Side-chain substitutions in a minibinder directed at Arsenophonus trypsin

Target sequence: MINKYISNGTRAEPGEFPFFCALCLSDSADIDRHRCGSVLINKRWVLSAAHCIENIDIAKLNVYVGMEHYNPGAIYQDKVKIKRIICHPYWRNPPSDLDVICPPPFNVPYDIALLELARETISNDFASINGINKHLNLPEGTEVTAIGMGDTELGKTSEYLRKTIISLANPKQCIEVPEGYPPTCHKPALHICAIGNNTATEGGDSGSPLLANDGNNTVVGLVSRTIMQSMEFTRVSYYSDWILKNINK

Starting binder sequence: PTYFEELRFAKRLAKVIEEGATKEEIEEVIRESGIDPDWFISLVRKQDEEKLRKFAEFLRNMR

This is the structural model for those sequences.
């Protein structure tokens, strides 16, 4: 029952995912607590999920670039403050012609945000982004790698970066709900659906990348939410023009 | 409300249903949420006990 919801993954190897960034929020005692994952896309910009940074005091947010583990003896490349956050303009404000507008708590699409670092990071380990650096088309059944530092099968956040292999699924597995339920807001053009074999993304994995096994760890998605055993990711290639427009200002 | 607040509401609603609340009690929880949930109340009114329990399972598993 506790393990119904990275669960059952393995620890990432040292240096395996140097573009991974942890987003941490300082608590009332000024202790950084893991909030979400994210990816470094250049010296000044990090990509994450919009829901991770809703109504957050930017002053309490810290980006740990190249994060590998918190304890013992934290390992990361850089720790940087945020200058500003740019949520996708349609986050919580979808266009009127979207086929389905889902009420809370079923969420709305466009779960993506850009975070501008307060300074250039010392890291040069940028992610390859599908729709920008690569242009992959991955069919259903393709194995991909999810990473994150969120909750584990033990019900608490991970002290280290974990990975797991999952498979791209037919969109129906993220759309289909028990009889009598409303449809989800899953849109294949905007989202990727995936399923694991007794493994999944969990709370705190939000904003973390979904990686192709293409030899470049190309980012194809960002963890958005999990419904039952089906995982929904923001499809980053849909947003490539929006990303480029904002980071080149 | 934030996404995390919406998830908290979903978890609370799931728990109330799983504990055997009446439809009137479920609707009251929905109205107290601060979320404008006319759609949710309509859905609850149309469901039998089995479908409500499946709905609670769906809500509890949202992440």
């Amino acid at each position: 029952m506790i393990n119904k919801y990275i669960s059952n993954g393995t620890r990432a190897e040292p240096g395996e995912f140097p573009f991974f960034c942890a987003l941490c929020l300082s608590d009332s005692a000024d202790i950084d607590r893991h909030r979400c994952g994210s990816v470094l896309i250049n010296k000044r910009w990090v990509l994450s999920a919009a829901h991770c940074i809703e109504n957050i005091d930017i002053a309490k947010l810290n980006v740990y670039v190249g994060m590998e583990h918190y304890n013992p003896g934290a390992i990361y490349q850089d720790k940087v403050k945020i200058k500003r956050i740019i949520c996708h303009p349609y986050w919580r404000n979808p266009p009127s012609d979207l086929d389905v507008i889902c009420p809370p708590p079923f969420n709305v699409p466009y779960d993506i945000a850009l975070l501008e670092l307060a300074r250039e990071t010392i890291s040069n380990d940028f992610a390859s982004i599908n729709g920008i650096n690569k242009h992959l088309n991955l069919p259903e059944g393709t194995e991909v790698t999810a990473i994150g530092m969120g909750d584990t099968e033990l019900g608490k956040t991970s002290e280290y970066l974990r990975k797991t292999i999952i498979s791209l699924a037919n969109p129906k597995q993220c759309i289909e709900v028990p009889e009598g339920y409303p449809p989800t807001c899953h849109k294949p053009a905007l989202h990727i659906c995936a399923i694991g074999n007794n493994t999944a993304t969990e709370g705190g994995d939000s904003g973390s990348p979904l990686l192709a096994n293409d030899g470049n760890n190309t980012v194809v998605g960002l963890v958005s939410r999990t419904i039952m055993q089906s995982m929904e990711f923001t499809r980053v290639s849909y947003y490539s023009d929006w990303i480029l427009k904002n980071i080149n200002k | 409300p934030t996404y995390f607040e919406e998830l908290r509401f979903a978890k609370r609603l799931a728990k109330v249903i799983e504990e055997g609340a009446t439809k009137e009690e479920i609707e009251e929880v929905i109205r107290e949420s601060g979320i404008d949930p006319d759609w949710f109340i309509s859905l609850v009114r149309k469901q039998d006990e089995e479908k409500l329990r499946k709905f609670a399972e769906f809500l509890r598993n949202m992440r």

The site on this trypsin consisted mainly of loops. The 63-residue binder placed its first helix near target H51, R92 and P105, its third and fourth helices against the proline-rich and aromatic surface of target P103–F106 and Y181–P182, and its C-terminus beside target E202 and T226–M228. All structures and binding effects described here were computed, not observed. Each mutant was compared with the parent sequence, meaning the best design at that point.

1. F40->M/E57->K/M62->K altered binder helices 3 and 4 and the tail. F40 and M62 had rested on target P105 and F106, while E57 grazed Y181 and M228. Relative to the parent sequence, the predicted interaction was far weaker. No reliable bound arrangement emerged. A charge beside nonpolar P105 and F106 may have been costly, but the substitutions could not be separated.

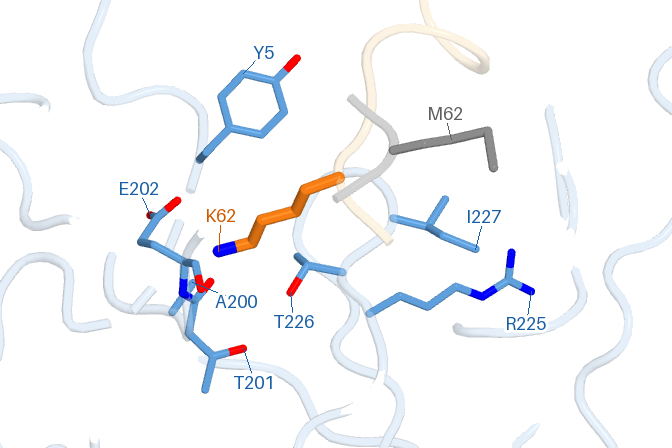
M62->K overlaid on the parent's pose near target E202 and R225–I227, with the old side chain gray, the new one orange and target residues blue. These views use one predicted model apiece and draw its polar contacts as dashes; the text follows the consensus of the predictions, so the two can differ.

2. N61->S shortened a helix 4 residue that lay against target M228. With serine present, the binder's modelled hold tightened greatly, and the mutant became the parent sequence. S61 kept the contact and added a hydrogen bond to the M228 backbone, suggesting that its short hydroxyl side chain fitted this spot better than an amide.

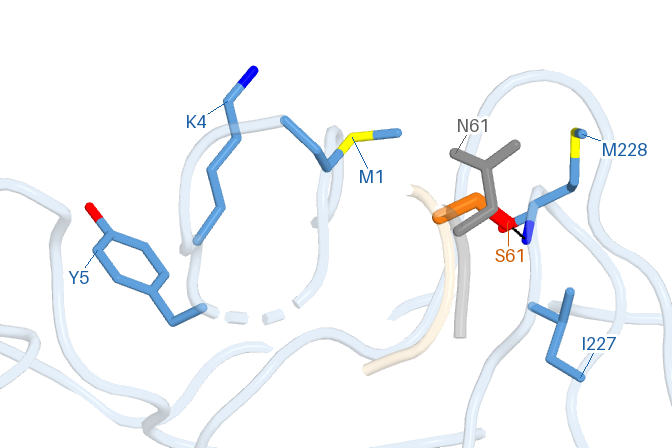
N61->S beside target Y5, I227 and M228.

3. D36->A/W39->Y/F40->Y changed helix 3 and the preceding loop. All three residues had touched target P103, and both aromatics also met F106. The set conferred improved predicted binding and was carried forward. Y39 lay against target I101, P103 and P182, Y40 hydrogen-bonded to the P104 backbone, and A36 made only light contact. Tyrosine plausibly suited prolines bordered by exposed backbone, although no single substitution could be credited.

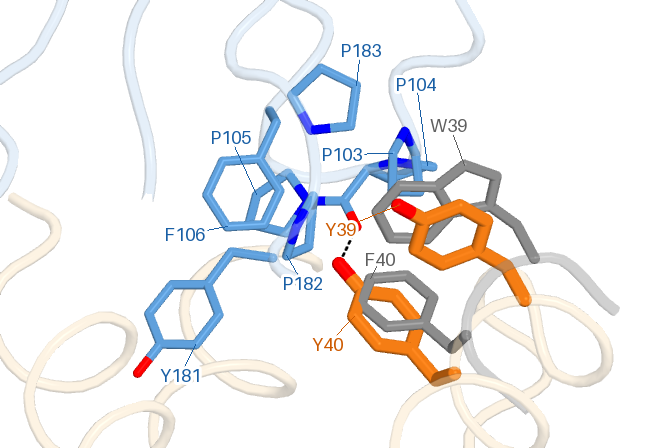
W39->Y/F40->Y beside target P103–F106 and P182.

4. E6->V/A36->M/F58->M spanned helix 1, the loop before helix 3, and helix 4. E6 had formed a salt bridge with target R92, A36 had brushed P103 and P104, and F58 had contacted F106, V177, Y181, I227 and M228. The mutant was expected to bind far less avidly, and it could not be placed dependably. Loss of the salt bridge was one possible cause.

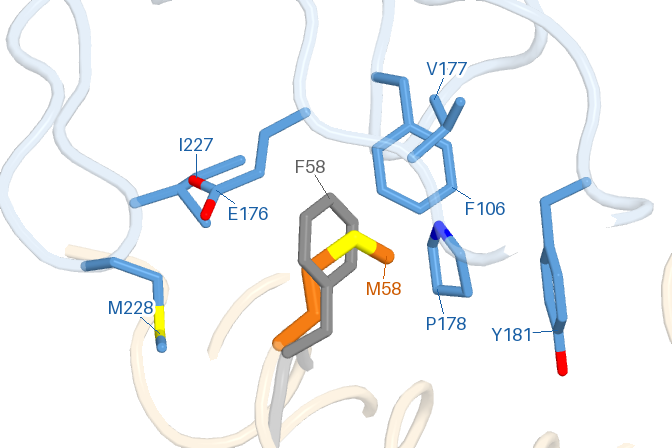
F58->M among target F106, V177, Y181 and I227.

5. F58->V alone reduced the helix 4 side chain occupying that same hydrophobic patch. Its computed effect on binding was roughly neutral, and the parent was kept. V58 reached only target F106 and Y181, while binder F55 gained contact with F106. This may have compensated, and the ring at position 58 appeared dispensable.

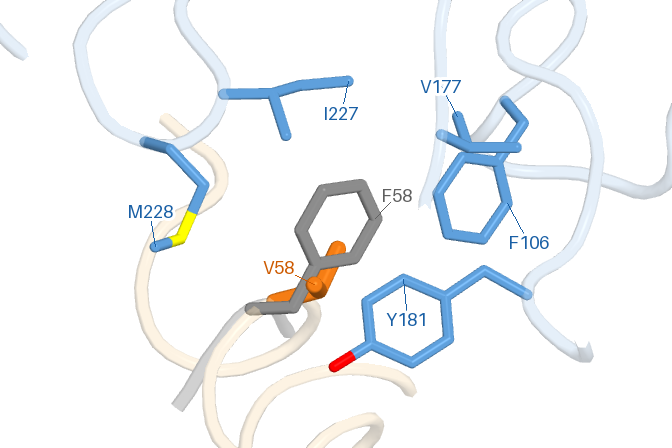
V58 in place of F58, near target F106, Y181 and I227.

6. L43->Y enlarged a helix 3 residue resting on target P182. Predicted affinity worsened. Y43 touched target G180–P182 and hydrogen-bonded to the G180 backbone, but binder F55 lost its packing and backbone hydrogen bond with Y181. The larger ring seemed to gain contacts at its neighbor's expense.

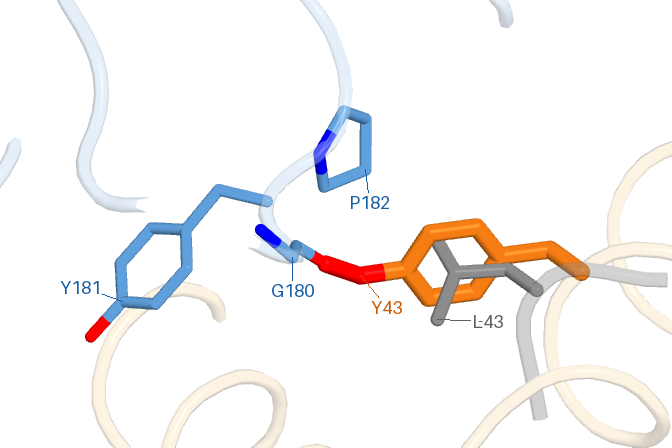
L43->Y beside target G180, Y181 and P182.

7. F58->H/L59->E/M62->L changed helix 4 and the tail, where all three residues had met target F106, with F58 and M62 also reaching I227. The modelled interaction was much weaker than the parent's, and no credible complex was obtained. Polar or charged groups probably suited this nonpolar surface poorly, though individual contributions were unresolved.

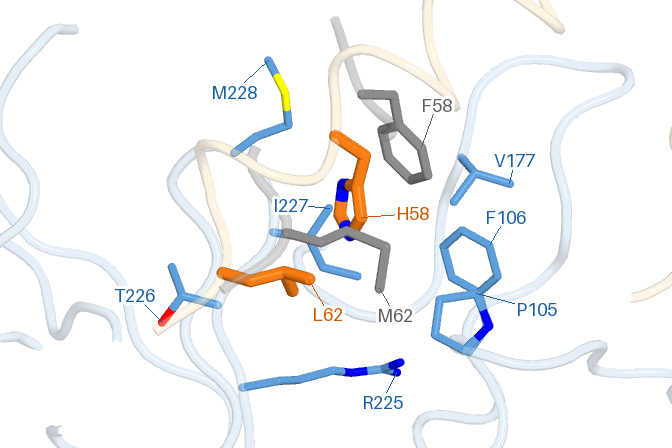
F58->H/M62->L superimposed on the parent's pose near target P105, F106 and I227.

8. Y39->E replaced the helix 3 ring lying against target I101, P103 and P182. With glutamate there, the predicted hold loosened sharply. E39 only skimmed P103, and binder F55 lost its backbone hydrogen bond to target Y181. A carboxylate presumably could not cover the prolines as tyrosine or tryptophan had.

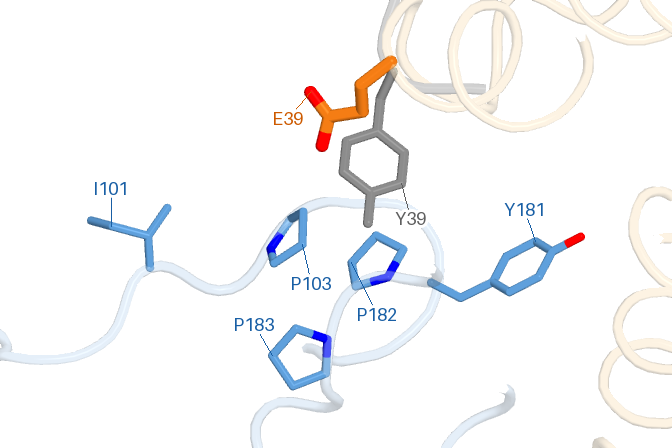
Y39->E near target I101, P103 and P182.

9. R63->N changed the binder's last residue, which had formed a salt bridge with target E202 and hydrogen bonds to the T226 and M228 backbones. The substitution conferred diminished computed binding. N63 hydrogen-bonded to E202 and kept the backbone pairing with T226, but lost the salt bridge and the M228 bond, implying that charge and reach mattered.

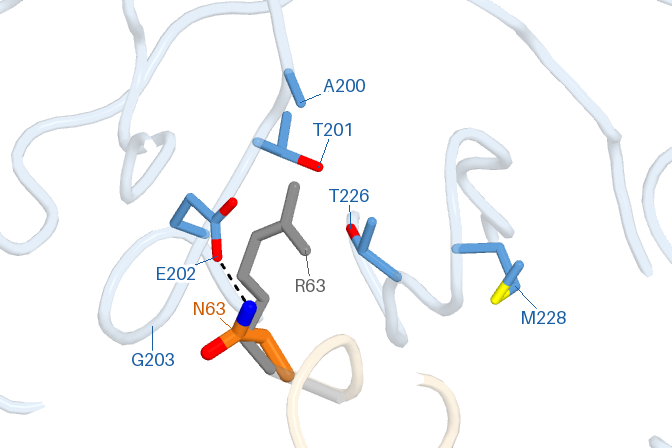
R63->N beside target E202, T226 and M228.

10. Y3->W/E6->W/L7->F placed larger aromatics in helix 1. All three original residues had touched target P105, while Y3 also met H51 and V108, and E6 paired with R92. Far less avid binding was predicted, with no trustworthy placement. Crowding or the missing salt bridge could have been responsible.

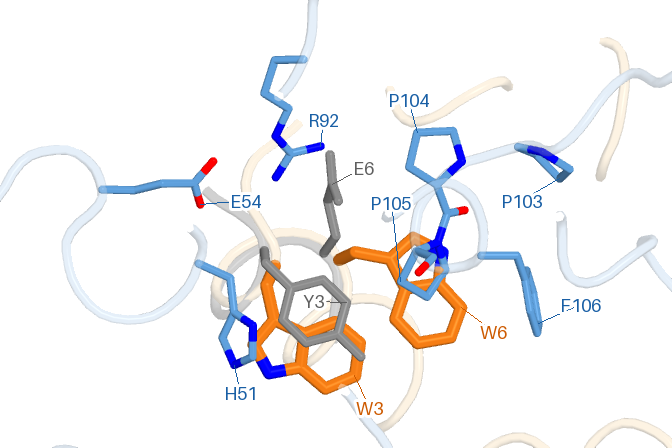
Y3->W/E6->W laid over the parent's pose near target H51, R92 and P105.

11. Q47->F/D48->S altered the loop after helix 3, where Q47 had grazed target G180 and D48 had no lasting contact. The predicted effect was favorable, and the mutant became the parent sequence. F47 settled against target G180 and Y181, and binder K51 gained contact with Y181 and a hydrogen bond to the E179 backbone. S48 stayed off the target, so the ring was the likelier contributor.

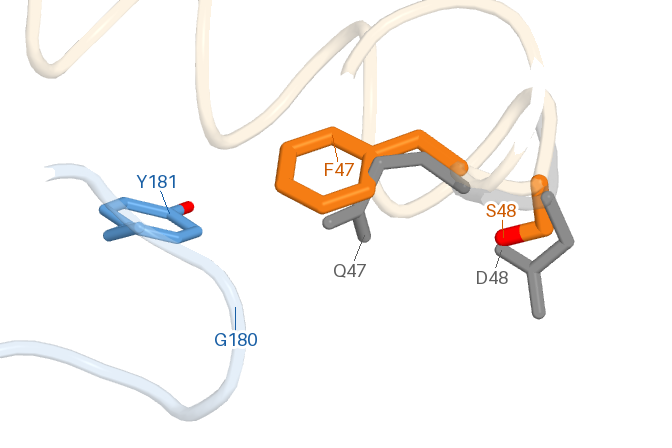
Q47->F/D48->S near target G180 and Y181.

12. F47->H exchanged that loop's ring, which covered target G180 and Y181, for a smaller, more polar one. Computed affinity fell. H47 scarcely reached G180, and binder K51 lost its new interactions. Since S48 was unchanged, this supported a role for phenylalanine's nonpolar face.

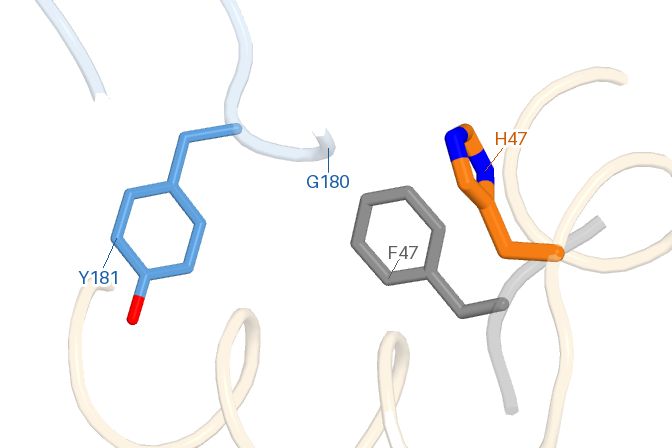
F47->H beside target G180 and Y181.

13. R60->D/S61->W/R63->Y changed the binder's C-terminal end. R60 had no persistent contact, S61 had bonded to the target M228 backbone, and R63 had paired with E202. The predicted interaction was far weaker, and the bound arrangement was uncertain. Removing the serine hydroxyl and arginine charge together was a plausible explanation.

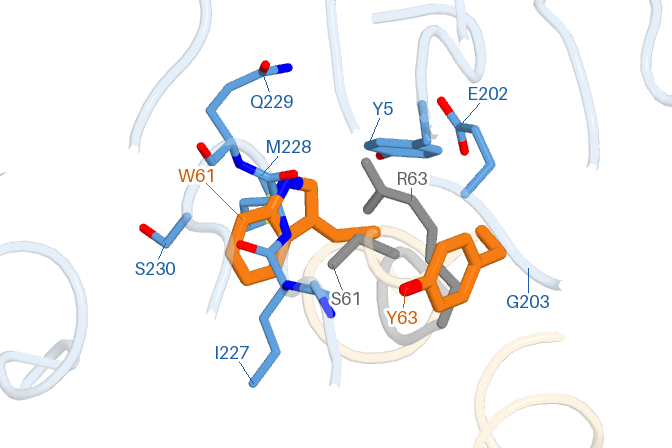
S61->W/R63->Y superimposed on the parent's pose near target Y5, E202 and M228.

14. Y3->K/L43->I/E57->A affected helices 1, 3 and 4. Y3 had touched target H51, P105 and V108, L43 had touched P182, and E57 had touched M228. The modelled hold loosened markedly. K3 lost P105 but bonded to the target S224 backbone, I43 retained P182, and A57 lost contact. These modest changes did not readily explain so large a decline.

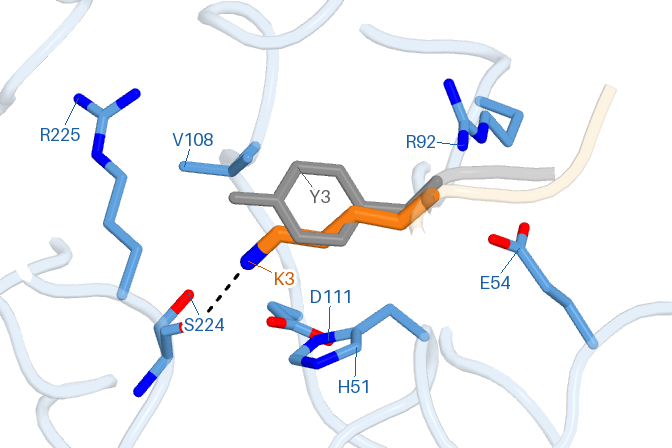
Y3->K near target H51, V108 and S224.

15. R63->L made the terminal side chain nonpolar, where arginine had engaged target Y5, T201, E202, T226 and M228. It conferred greatly diminished predicted binding. L63 made no stable contact, and binder S61 lost its hydrogen bond, while F58 left target I227 and L59 left F106. Unlike asparagine, leucine offered E202 no polar partner, which may have unsettled the whole end.

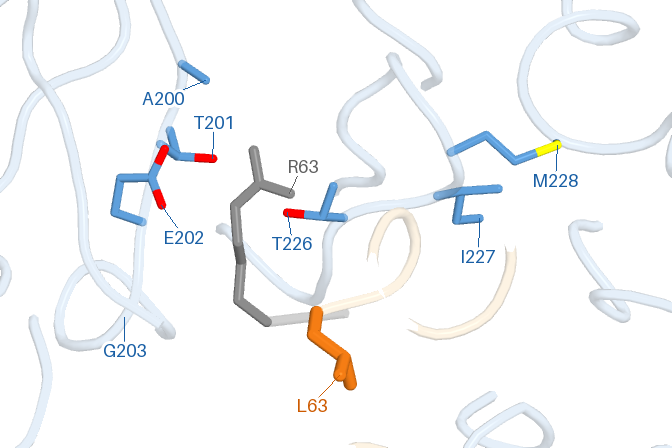
R63->L near target T201, E202 and T226.

16. T2->S/Y40->L/F47->K changed the N-terminal segment, helix 3 and the following loop. T2 had met target E54 and N55, Y40 had bonded to the P104 backbone, and F47 had covered G180 and Y181. The mutant was expected to bind much less avidly. S2 kept only E54, L40 shifted to F106 without the hydrogen bond, and K47 merely brushed G180–P182. Losing both rings probably contributed.

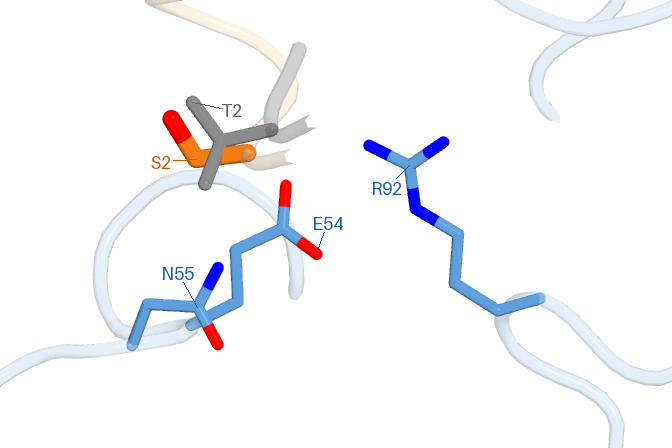
T2->S beside target E54 and N55.

17. T2->Y/Y3->K/M62->F altered both ends of the binder. T2 had contacted target E54 and N55, Y3 had met H51, P105 and V108, and M62 had lain against P105, F106 and I227. The computed effect was strongly detrimental, and no dependable complex resulted. Y3->K had also appeared in mutant 14, but was never tested alone.

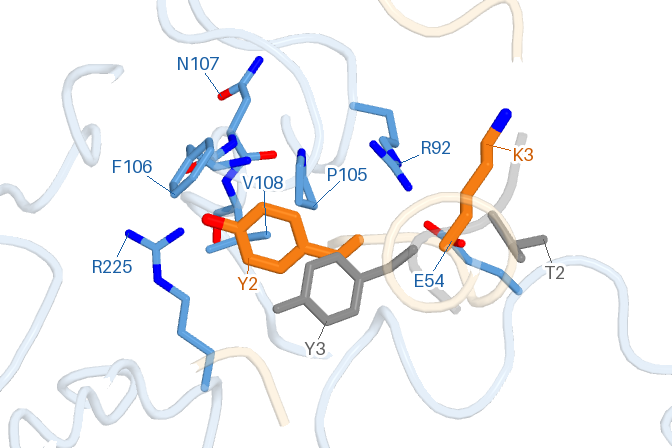
T2->Y/Y3->K overlaid on the parent's pose near target E54, P105 and V108.

The best design was mutant 11, carrying D36->A/W39->Y/F40->Y/Q47->F/D48->S/N61->S. It had a confidently modelled interface and was predicted to bind far better than the starting binder.

Final binder sequence: PTYFEELRFAKRLAKVIEEGATKEEIEEVIRESGIAPDYYISLVRKFSEEKLRKFAEFLRSMR

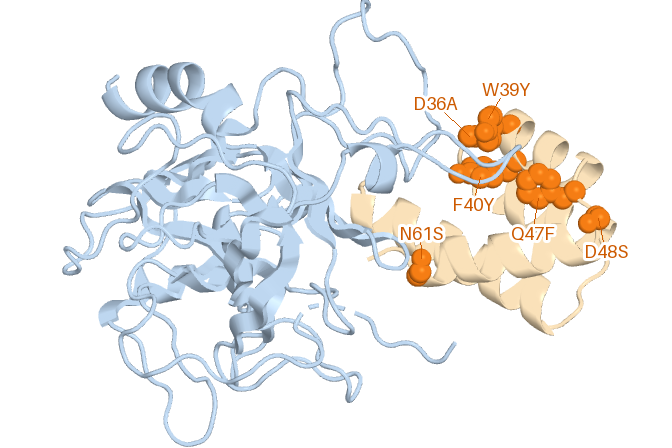
The final complex, with the target pale blue, the binder pale orange and side chains differing from the start as orange spheres.

Overall, the predictions favored nonpolar cover for the target's prolines and aromatics, with polar anchors at the binder's C-terminus. The clearest preferences were serine at binder position 61 for the target M228 backbone, arginine at 63 for E202, an aromatic at 39 over P103 and P182, and phenylalanine at 47 against G180 and Y181. Leucine was preferred to tyrosine at 43, while 58 accepted valine as well as phenylalanine. Support for keeping binder Y3, E6, Y40, L59 and M62 came only from combined substitutions. The predictions argued against charge over the prolines, polar groups at 47, bulk that displaced neighboring contacts, and removal of the terminal arginine.